Client: The target is a CBS domain containing protein from Bacillota, possibly just one domain of it: MQLKNIMTSDVSTIDTNSTVQDAAKIMNDLDVGIVPVCSGQKPVGVVTDRDIVLRNTAQGGDINTPIEQVMSDDPVYGTPDMSPQEAAQLMSEKQIRRLPIVENDNIVGIISLGDLSTESRTDMEAGKALSTISTPSRPEK

The starting design is a minibinder of 66 residues: MGLMEDMIELARNYPVPSEEAFYFFFLQLRRVYTSPNSQYFDEYYANMSDEELEEIYQEALEILNQ

Folding the sequences together gives this model.
């Protein structure tokens, strides 16, 4: 099984000319914490709710701040050919809940841990591999 | 990465203009780590009581006021 069979292909994105306000609106409207940033169809980065707080709000920025100043420049992507097990491992390692899917330098989908967990419950063979994927982050230091 | 670590980083290295602003940043980061649909949702923080989360804020506030 491959991610392309279970991913959401209707991905809301913003343009490189967008602002913090544009990203925050998508996050609120869709109840998500990440928005891919694209130039045309080409992904150039992602912006997260954490990025907005730490890179904009806490720095005295306002809602008109260009998203390029705030976005992460080292995004984590998956590919449509990845297995659910590979995606789950990557997301666990990076401690992220949504993974944009990129093929041939184009964003083609997005997958959540919920999508992987739901598929695990309906596919017993894949489900055994996925049963270990949700490890909470614990900053005790 | 975590709520406590982000609050300590804010307290030490950011131009925090007031205690009210610092609490506002705390509320925003609390949502980052406790909202089920956030990118960095973390069950460890989501399962904390309000009192436990407030203790994180108070500890970071002590650092800010040093």
């Amino acid at each position: 099984m491959q991610l392309k069979n279970i991913m959401t292909s209707d991905v809301s994105t913003i343009d490189t000319n967008s602002t913090v306000q544009d990203a925050a609106k998508i996050m609120n409207d869709l109840d998500v914490g990440i928005v891919p940033v694209c130039s045309g169809q080409k992904p150039v980065g992602v912006v997260t709710d954490r990025d907005i707080v730490l890179r904009n709000t806490a720095q005295g920025g306002d809602i008109n701040t260009p998203i390029e100043q705030v976005m992460s420049d080292d995004p984590v992507y998956g590919t449509p050919d990845m297995s659910p097990q590979e995606a789950a491992q990557l997301m666990s390692e990076k401690q992220i809940r949504r993974l944009p899917i990129v093929e041939n330098d184009n964003i083609v989908g997005i997958i959540s841990l919920g999508d992987l967990s739901t598929e695990s419950r309906t596919d017993m063979e894949a489900g055994k591999a996925l049963s270990t994927i949700s490890t909470p982050s614990r900053p005790e230091k | 990465m975590g709520l406590m670590e982000d609050m300590i980083e804010l307290a030490r290295n950011y131009p925090v203009p007031s205690e009210e602003a610092f609490y506002f940043f705390f509320l925003q980061l609390r949502r980052v780590y406790t909202s089920p649909n956030s990118q960095y949702f973390d069950e460890y923080y989501a399962n904390m009581s309000d009192e436990e989360l407030e203790e994180i804020y108070q500890e970071a506030l002590e650092i800010l006021n040093q």

Where do they meet?

Consultant: The binder's first two helices lie against a helical stretch of the target that includes Asp49, Arg50, Val53, Leu54, Thr57 and Ala58. A binder loop, Asn37 through Phe41, reaches the target around Asp31 to Ile34 and Ile96 to Arg98. All the structures and binding effects we discuss are computed, and none is measured.

Client: How does S38L fare?

Consultant: It is strongly disfavored by the calculation. Ser38, in the binder's loop, hydrogen-bonds to target Asp49, whereas the leucine candidate has no reliable placement on the target. Leucine probably suffers from putting a larger, nonpolar group where a carboxylate had a hydroxyl partner. The start remains the parent sequence, meaning the best design so far, on which each candidate is built and against which it is judged.

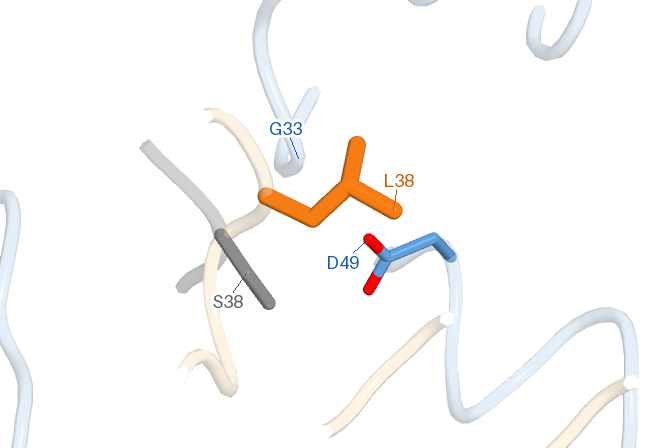
S38L is shown near target Gly33 and Asp49, with the old side chain gray, the new one orange and target residues blue. Each close-up shows one of several predicted models, with close polar atoms joined by dashes; some don't hold up in repeat predictions, and the text doesn't count them.

Client: What about V32F, Q39R and Y44F together?

Consultant: The calculation heavily disfavors them. In the parent sequence, Val32 on helix 2 rests against target Asp49 and Arg50, loop residue Gln39 nestles among target Gly33, Ile34, Ile96 and Arg98, and Tyr44 on helix 3 touches target Pro139. The candidate yields no dependable complex. Phenylalanine may crowd position 32, or the new arginine may be repelled by the target's arginines, but these effects cannot be separated.

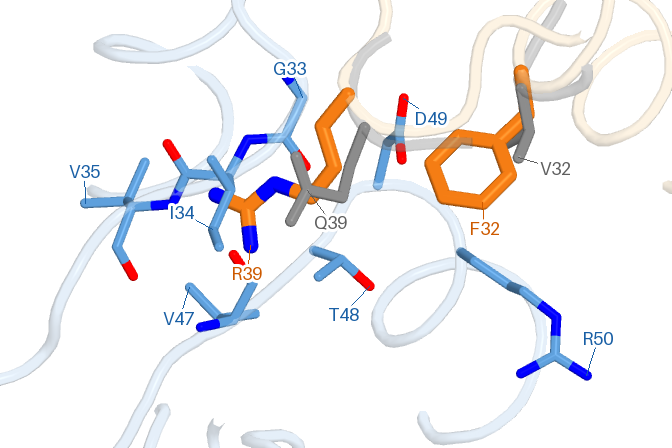
Q39R and V32F are overlaid on the parent pose, near target Gly33, Ile34, Asp49 and Arg50.

Client: And V32A, Q39Y and F41I?

Consultant: This candidate is also disfavored by a wide margin. It shrinks binder Val32, puts a ring in place of Gln39 and removes the Phe41 ring that lies against target Arg97. Its position is too uncertain to describe new contacts, so lost packing and crowding are both only possibilities.

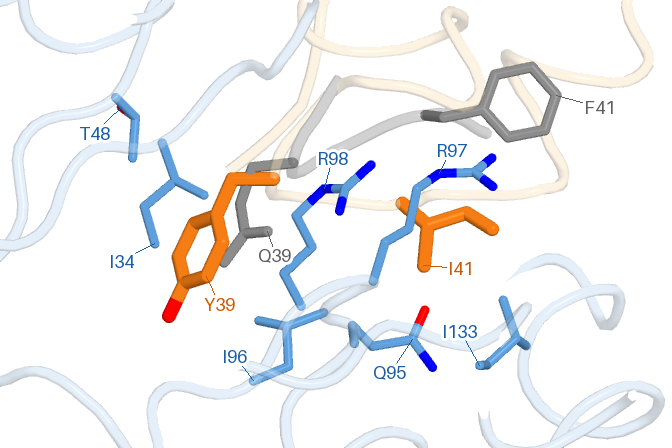
Q39Y and F41I appear with target Ile34, Ile96, Arg97 and Arg98.

Client: What happens with L29M, Q39I and E43V?

Consultant: The calculation comes out strongly against it. Binder Leu29 on helix 2 normally makes hydrophobic contact with target Val53 and Leu54, while Glu43 on helix 3 has no lasting partner. No convincing arrangement emerges for the candidate. Binder Gln39 hydrogen-bonds to the backbone of target Arg98, which an isoleucine side chain cannot do, though the other substitutions may share the blame.

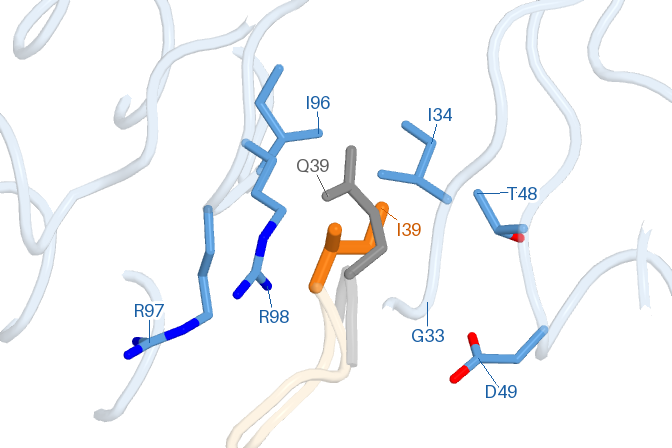
Q39I is drawn among target Gly33, Ile34, Ile96, Arg97 and Arg98.

Client: How does S35N compare?

Consultant: The calculation is essentially indifferent to it. Serine and asparagine at this binder loop position both just graze target Asp31, so exchanging these small polar groups seems to matter little. The parent sequence keeps Ser35.

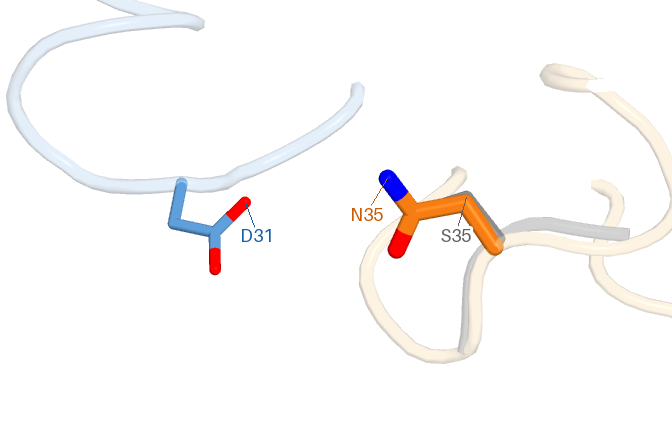
S35N is shown beside target Asp31.

Client: What of V32I, F41Y and Y44E?

Consultant: That combination is disfavored. Binder Ile32 keeps valine's contacts with target Asp49 and Arg50 and also reaches Val53. Binder Tyr41 still lies against target Arg97, and the backbone of binder Gln39 gains a hydrogen bond to target Asp49. Glutamate at 44, however, loses tyrosine's contact with target Pro139. That loss or a tighter fit at 32 might outweigh the gains, so added contacts need not mean a better design.

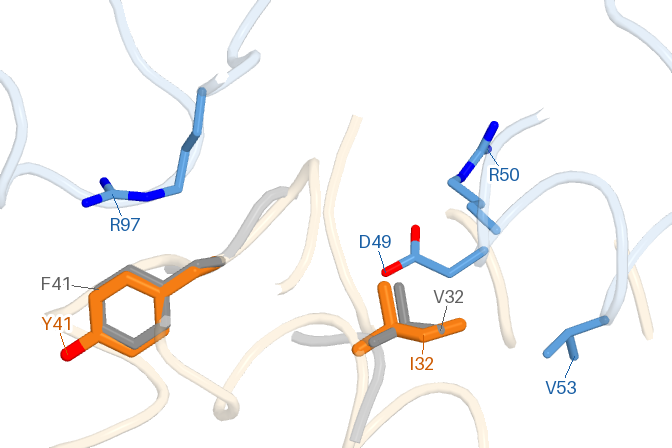
V32I and F41Y appear with target Asp49, Arg50, Val53 and Arg97.

Client: Suppose the substitutions are Y33F, S38L and F41R.

Consultant: The result is sharply disfavored, with no trustworthy pose. The binder loses the Tyr33 hydroxyl that bonds to target Arg50 and the Ser38 hydroxyl that bonds to target Asp49, and position 41 would bring a positive charge toward target Arg97. Since S38L is so costly alone, this says little about the other two.

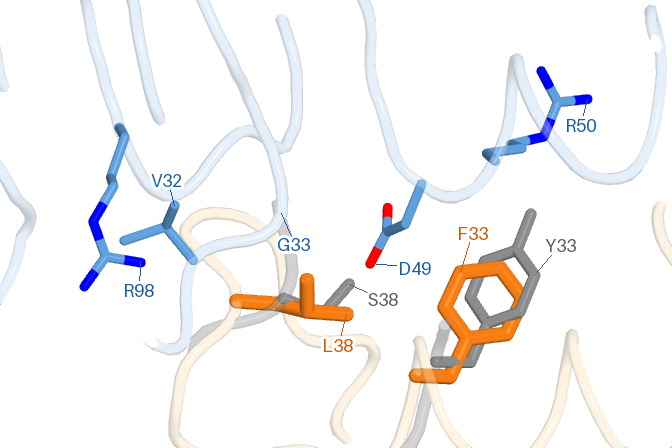
S38L and Y33F are overlaid on the parent pose, near target Gly33, Asp49 and Arg50.

Client: What does R31L do?

Consultant: It is favored by the calculation and enters the parent sequence. Binder Arg31 on helix 2 only brushes target Asn28 and Asp31, and leucine makes no persistent contact with the target. The contacts do not explain the gain.

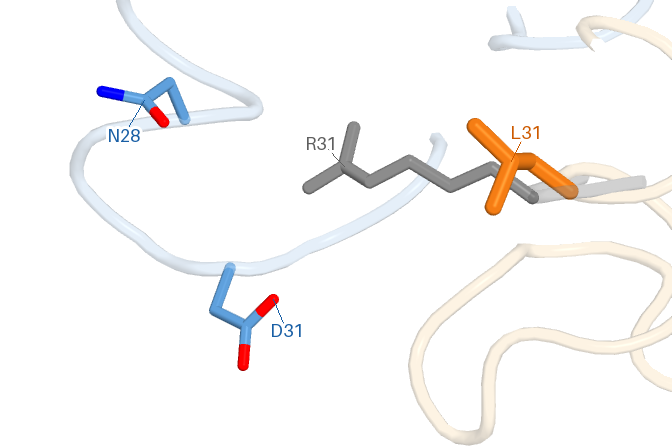
R31L is shown with target Asn28 and Asp31.

Client: And V32Q on that background?

Consultant: The calculation strongly disfavors it. The binder's compact Val32 fits against target Asp49 and Arg50, but with glutamine the binder cannot be placed reliably. Although those neighbors are charged, this spot appears to suit a short hydrophobic group resting on their carbon atoms better than a longer polar one.

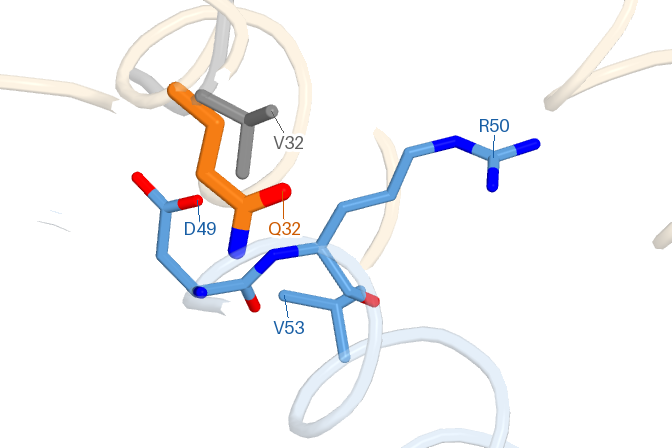
V32Q is overlaid on the parent pose beside target Asp49, Arg50 and Val53.

Client: How does Y33F do by itself?

Consultant: It is heavily disfavored. Binder Tyr33 on helix 2 hydrogen-bonds to target Arg50, while phenylalanine hardly reaches that residue. A contact that binder Tyr14 makes with target Leu54 in the parent sequence also disappears. Only a hydroxyl has been removed, which suggests that its bond helps seat the binder.

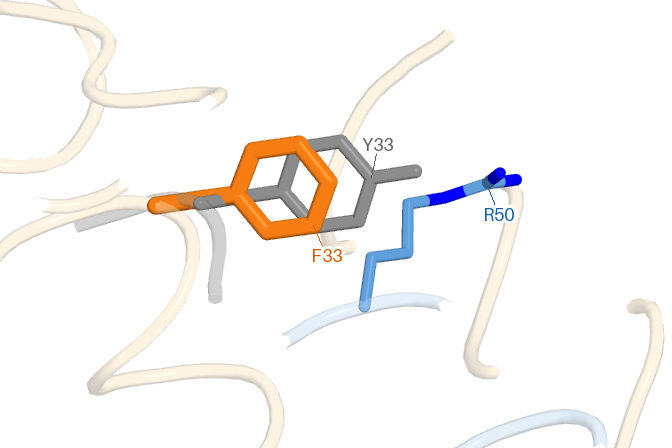
Y33F is drawn next to target Arg50.

Client: What is the verdict on D6E?

Consultant: The calculation disfavors it by a large margin. Binder Asp6 on helix 1 forms a salt bridge with target Arg50, and the glutamate candidate has no well-defined binding position. The charge is unchanged, so the extra methylene probably spoils the geometry of the pair.

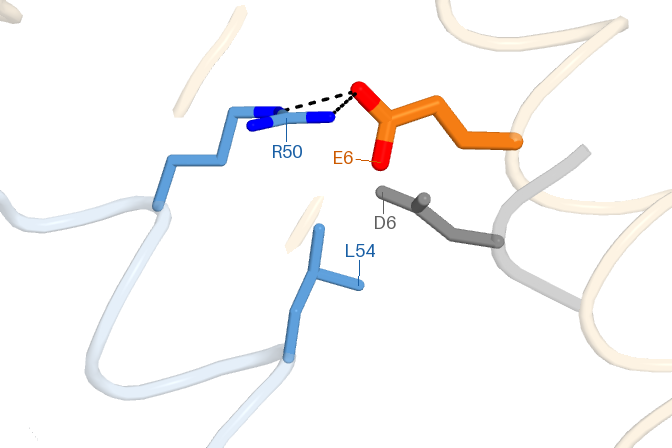
D6E appears with target Arg50 and Leu54.

Client: How about Q39P?

Consultant: Proline there is strongly disfavored. Binder Gln39 fits among target Gly33, Ile34, Thr48, Ile96 and Arg98, pairs its backbone with that of target Arg97, and bonds through its side chain to the backbone of both arginines. No credible complex remains with proline. It lacks both a backbone NH and a side-chain amide, and it may also bend the loop out of register.

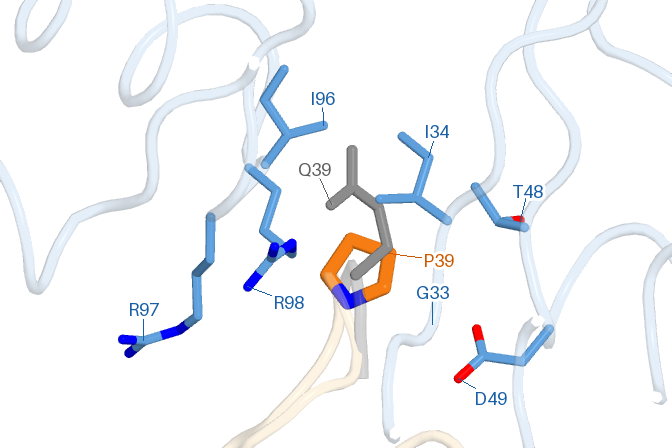
Q39P is shown among target Gly33, Ile34, Thr48, Ile96, Arg97 and Arg98.

Client: Where does F24K land?

Consultant: The calculation favors it, so Lys24 joins Leu31 in the parent sequence. Binder Phe24 on helix 2 only skims target Thr57, and lysine has no steady partner on the target. A charged side chain may suit a largely exposed position better than an aromatic ring, but the contacts themselves offer no explanation.

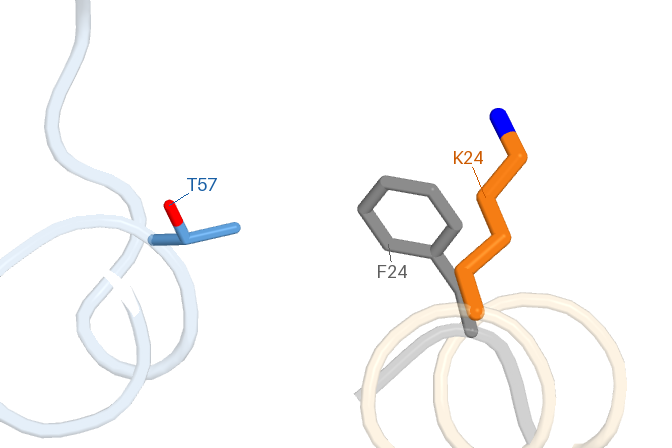
F24K is drawn near target Thr57.

Client: What comes of V32Q, N37R and Y44F?

Consultant: They are strongly disfavored, and the binder's placement becomes uncertain. In the parent sequence, loop residue Asn37 hydrogen-bonds to target Asp31 and, through its backbone, to target Gly33 and Arg98, while Tyr44 now has no stable contact. Arginine might seem a natural partner for target Asp31, but V32Q is already very damaging alone, so N37R cannot be judged here.

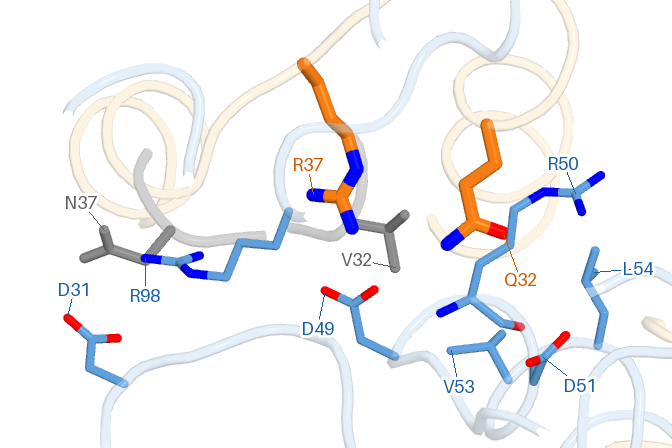
N37R and V32Q are overlaid on the parent pose, near target Asp31, Asp49, Arg50 and Arg98.

Client: And D6E with Q39Y and F41A?

Consultant: The calculation weighs heavily against this candidate and finds no dependable pose. It lengthens the acid paired with target Arg50, replaces the glutamine bonded to the backbone of target Arg98, and removes the ring beside target Arg97. D6E could account for the result by itself.

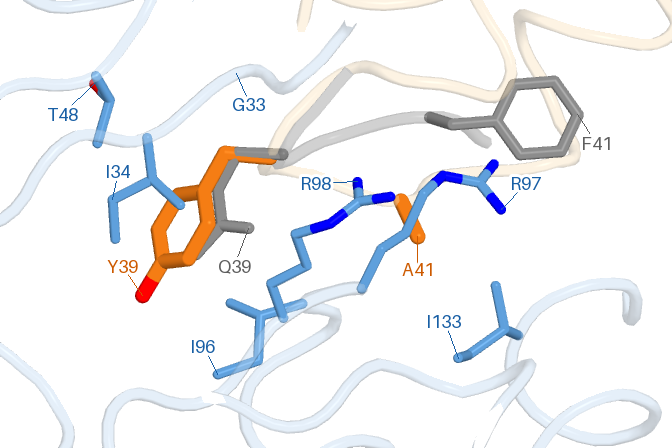
Q39Y and F41A appear with target Ile34, Ile96, Arg97 and Arg98.

Client: How do M1P, Y14F and Q28L fare?

Consultant: Together they are greatly disfavored. Binder Pro1 still touches target Arg50, and Leu28 on helix 2 still meets target Val53. In the loop after helix 1, Phe14 keeps tyrosine's contact with target Ala58 but loses Gln59. The binder also shifts on the target, which may matter more than these modest local differences, and no single substitution can be held responsible.

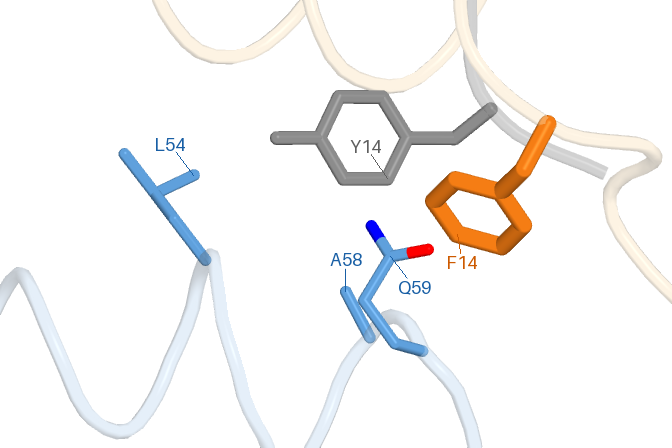
Y14F is shown with target Leu54, Ala58 and Gln59.

Client: What about F25V, L31R and N37H?

Consultant: This candidate is favored by the calculation and becomes the parent sequence. On helix 2, the smaller Val25 keeps phenylalanine's contacts with target Thr57 and Ala58, and the restored Arg31 has no lasting target contact. Binder His37 still lies against target Asp31 and keeps the backbone pairing with Gly33, though asparagine's hydrogen bonds to target Asp31 and Arg98 are gone.

Elsewhere, binder Gln28 now touches and hydrogen-bonds to target Thr57, and the backbone of binder Gln39 bonds to target Asp49. Perhaps valine lets helix 2 settle closer, but the credit belongs to the three substitutions as a set.

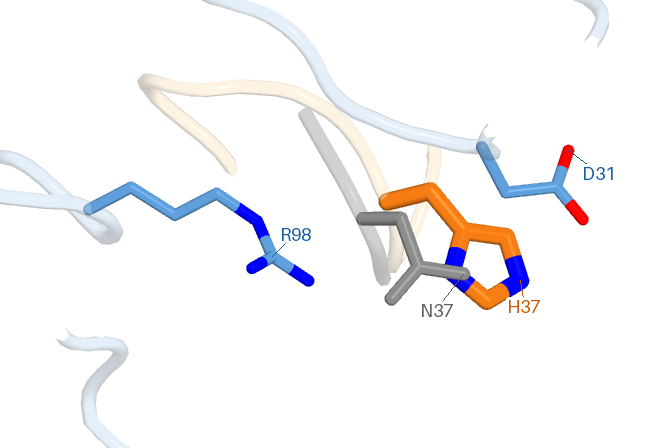
N37H is drawn with target Asp31 and Arg98.

Client: What do D6N, L10F and Y33E give?

Consultant: They give a strongly disfavored candidate. Neutral Asn6 scarcely touches target Arg50, where aspartate made a salt bridge, and Glu33 loses tyrosine's hydrogen bond without finding another partner. Binder Phe10 keeps leucine's contact with target Leu54 and adds Ala58. Meanwhile binder Met1, Val25 and Tyr40 lose their contacts with target Arg50, Thr57 and Gln95, respectively. Stripping the partners from target Arg50 is a likely cause, although the bulkier residue at 10 may contribute.

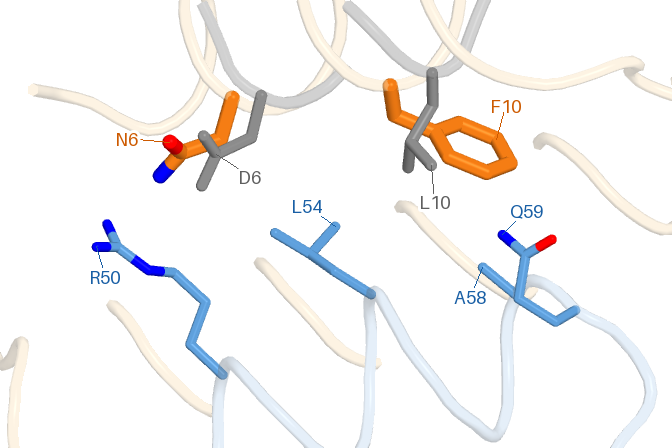
L10F and D6N appear with target Arg50, Leu54, Ala58 and Gln59.

Client: And L10K?

Consultant: The calculation disfavors it. Binder Leu10 on helix 1 sits against target Leu54. Lysine keeps that contact, reaches target Ala58 and hydrogen-bonds to the backbone of Leu54. These additions may not repay the cost of bringing a charge onto a hydrophobic patch, and the parent sequence retains leucine.

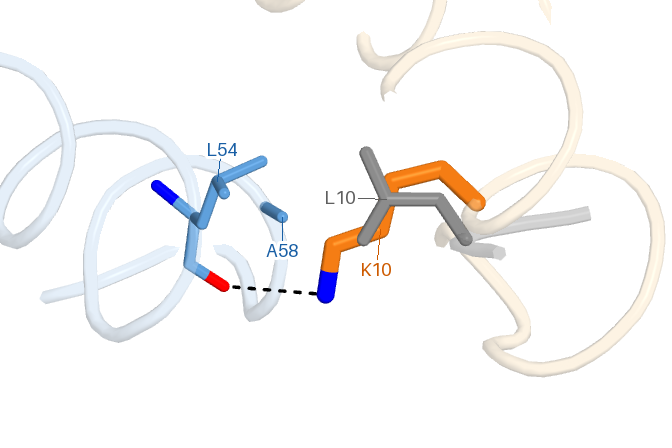
L10K is shown beside target Leu54 and Ala58.

Client: Which design comes out best overall?

Consultant: It is the one carrying F24K, F25V and N37H, with position 31 back to arginine: MGLMEDMIELARNYPVPSEEAFYKVFLQLRRVYTSPHSQYFDEYYANMSDEELEEIYQEALEILNQ

The calculation strongly favors it over the start, and its interface is predicted with confidence.

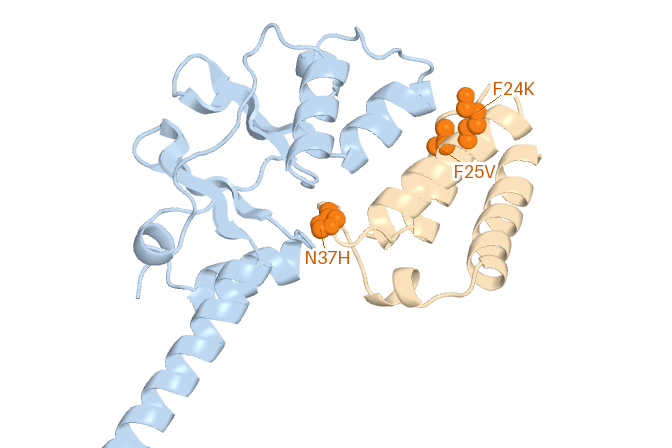
The whole final complex shows the target in pale blue and the binder in pale orange, with side chains that differ from the start as orange spheres.

Client: So what does this target want from a binder?

Consultant: The predictions favor precisely placed polar partners for target Asp49 and Arg50. On the binder, that means a short acid at 6, a tyrosine hydroxyl at 33 and a small hydroxyl side chain at 38, with a compact valine at 32 alongside. Even the conservative D6E and Y33F are strongly disfavored, as are leucine at 38 and glutamine at 32.

The favored design covers target Val53 and Leu54 with hydrophobic Leu10 and Leu29, while its Val25 and Gln28 meet target Thr57. In its loop, His37 and Gln39 pair with the target backbone, and aromatic Tyr40 and Phe41 lie against target Ile96 and Arg97. Every candidate replacing binder Gln39 is strongly disfavored, though only proline is examined alone.

The predictions leave room for change at the margins, around binder positions 24, 25, 31, 35 and 37. They favor keeping charge away from position 10, proline out of position 39, and the partners of target Asp49 and Arg50 at their present length and chemistry.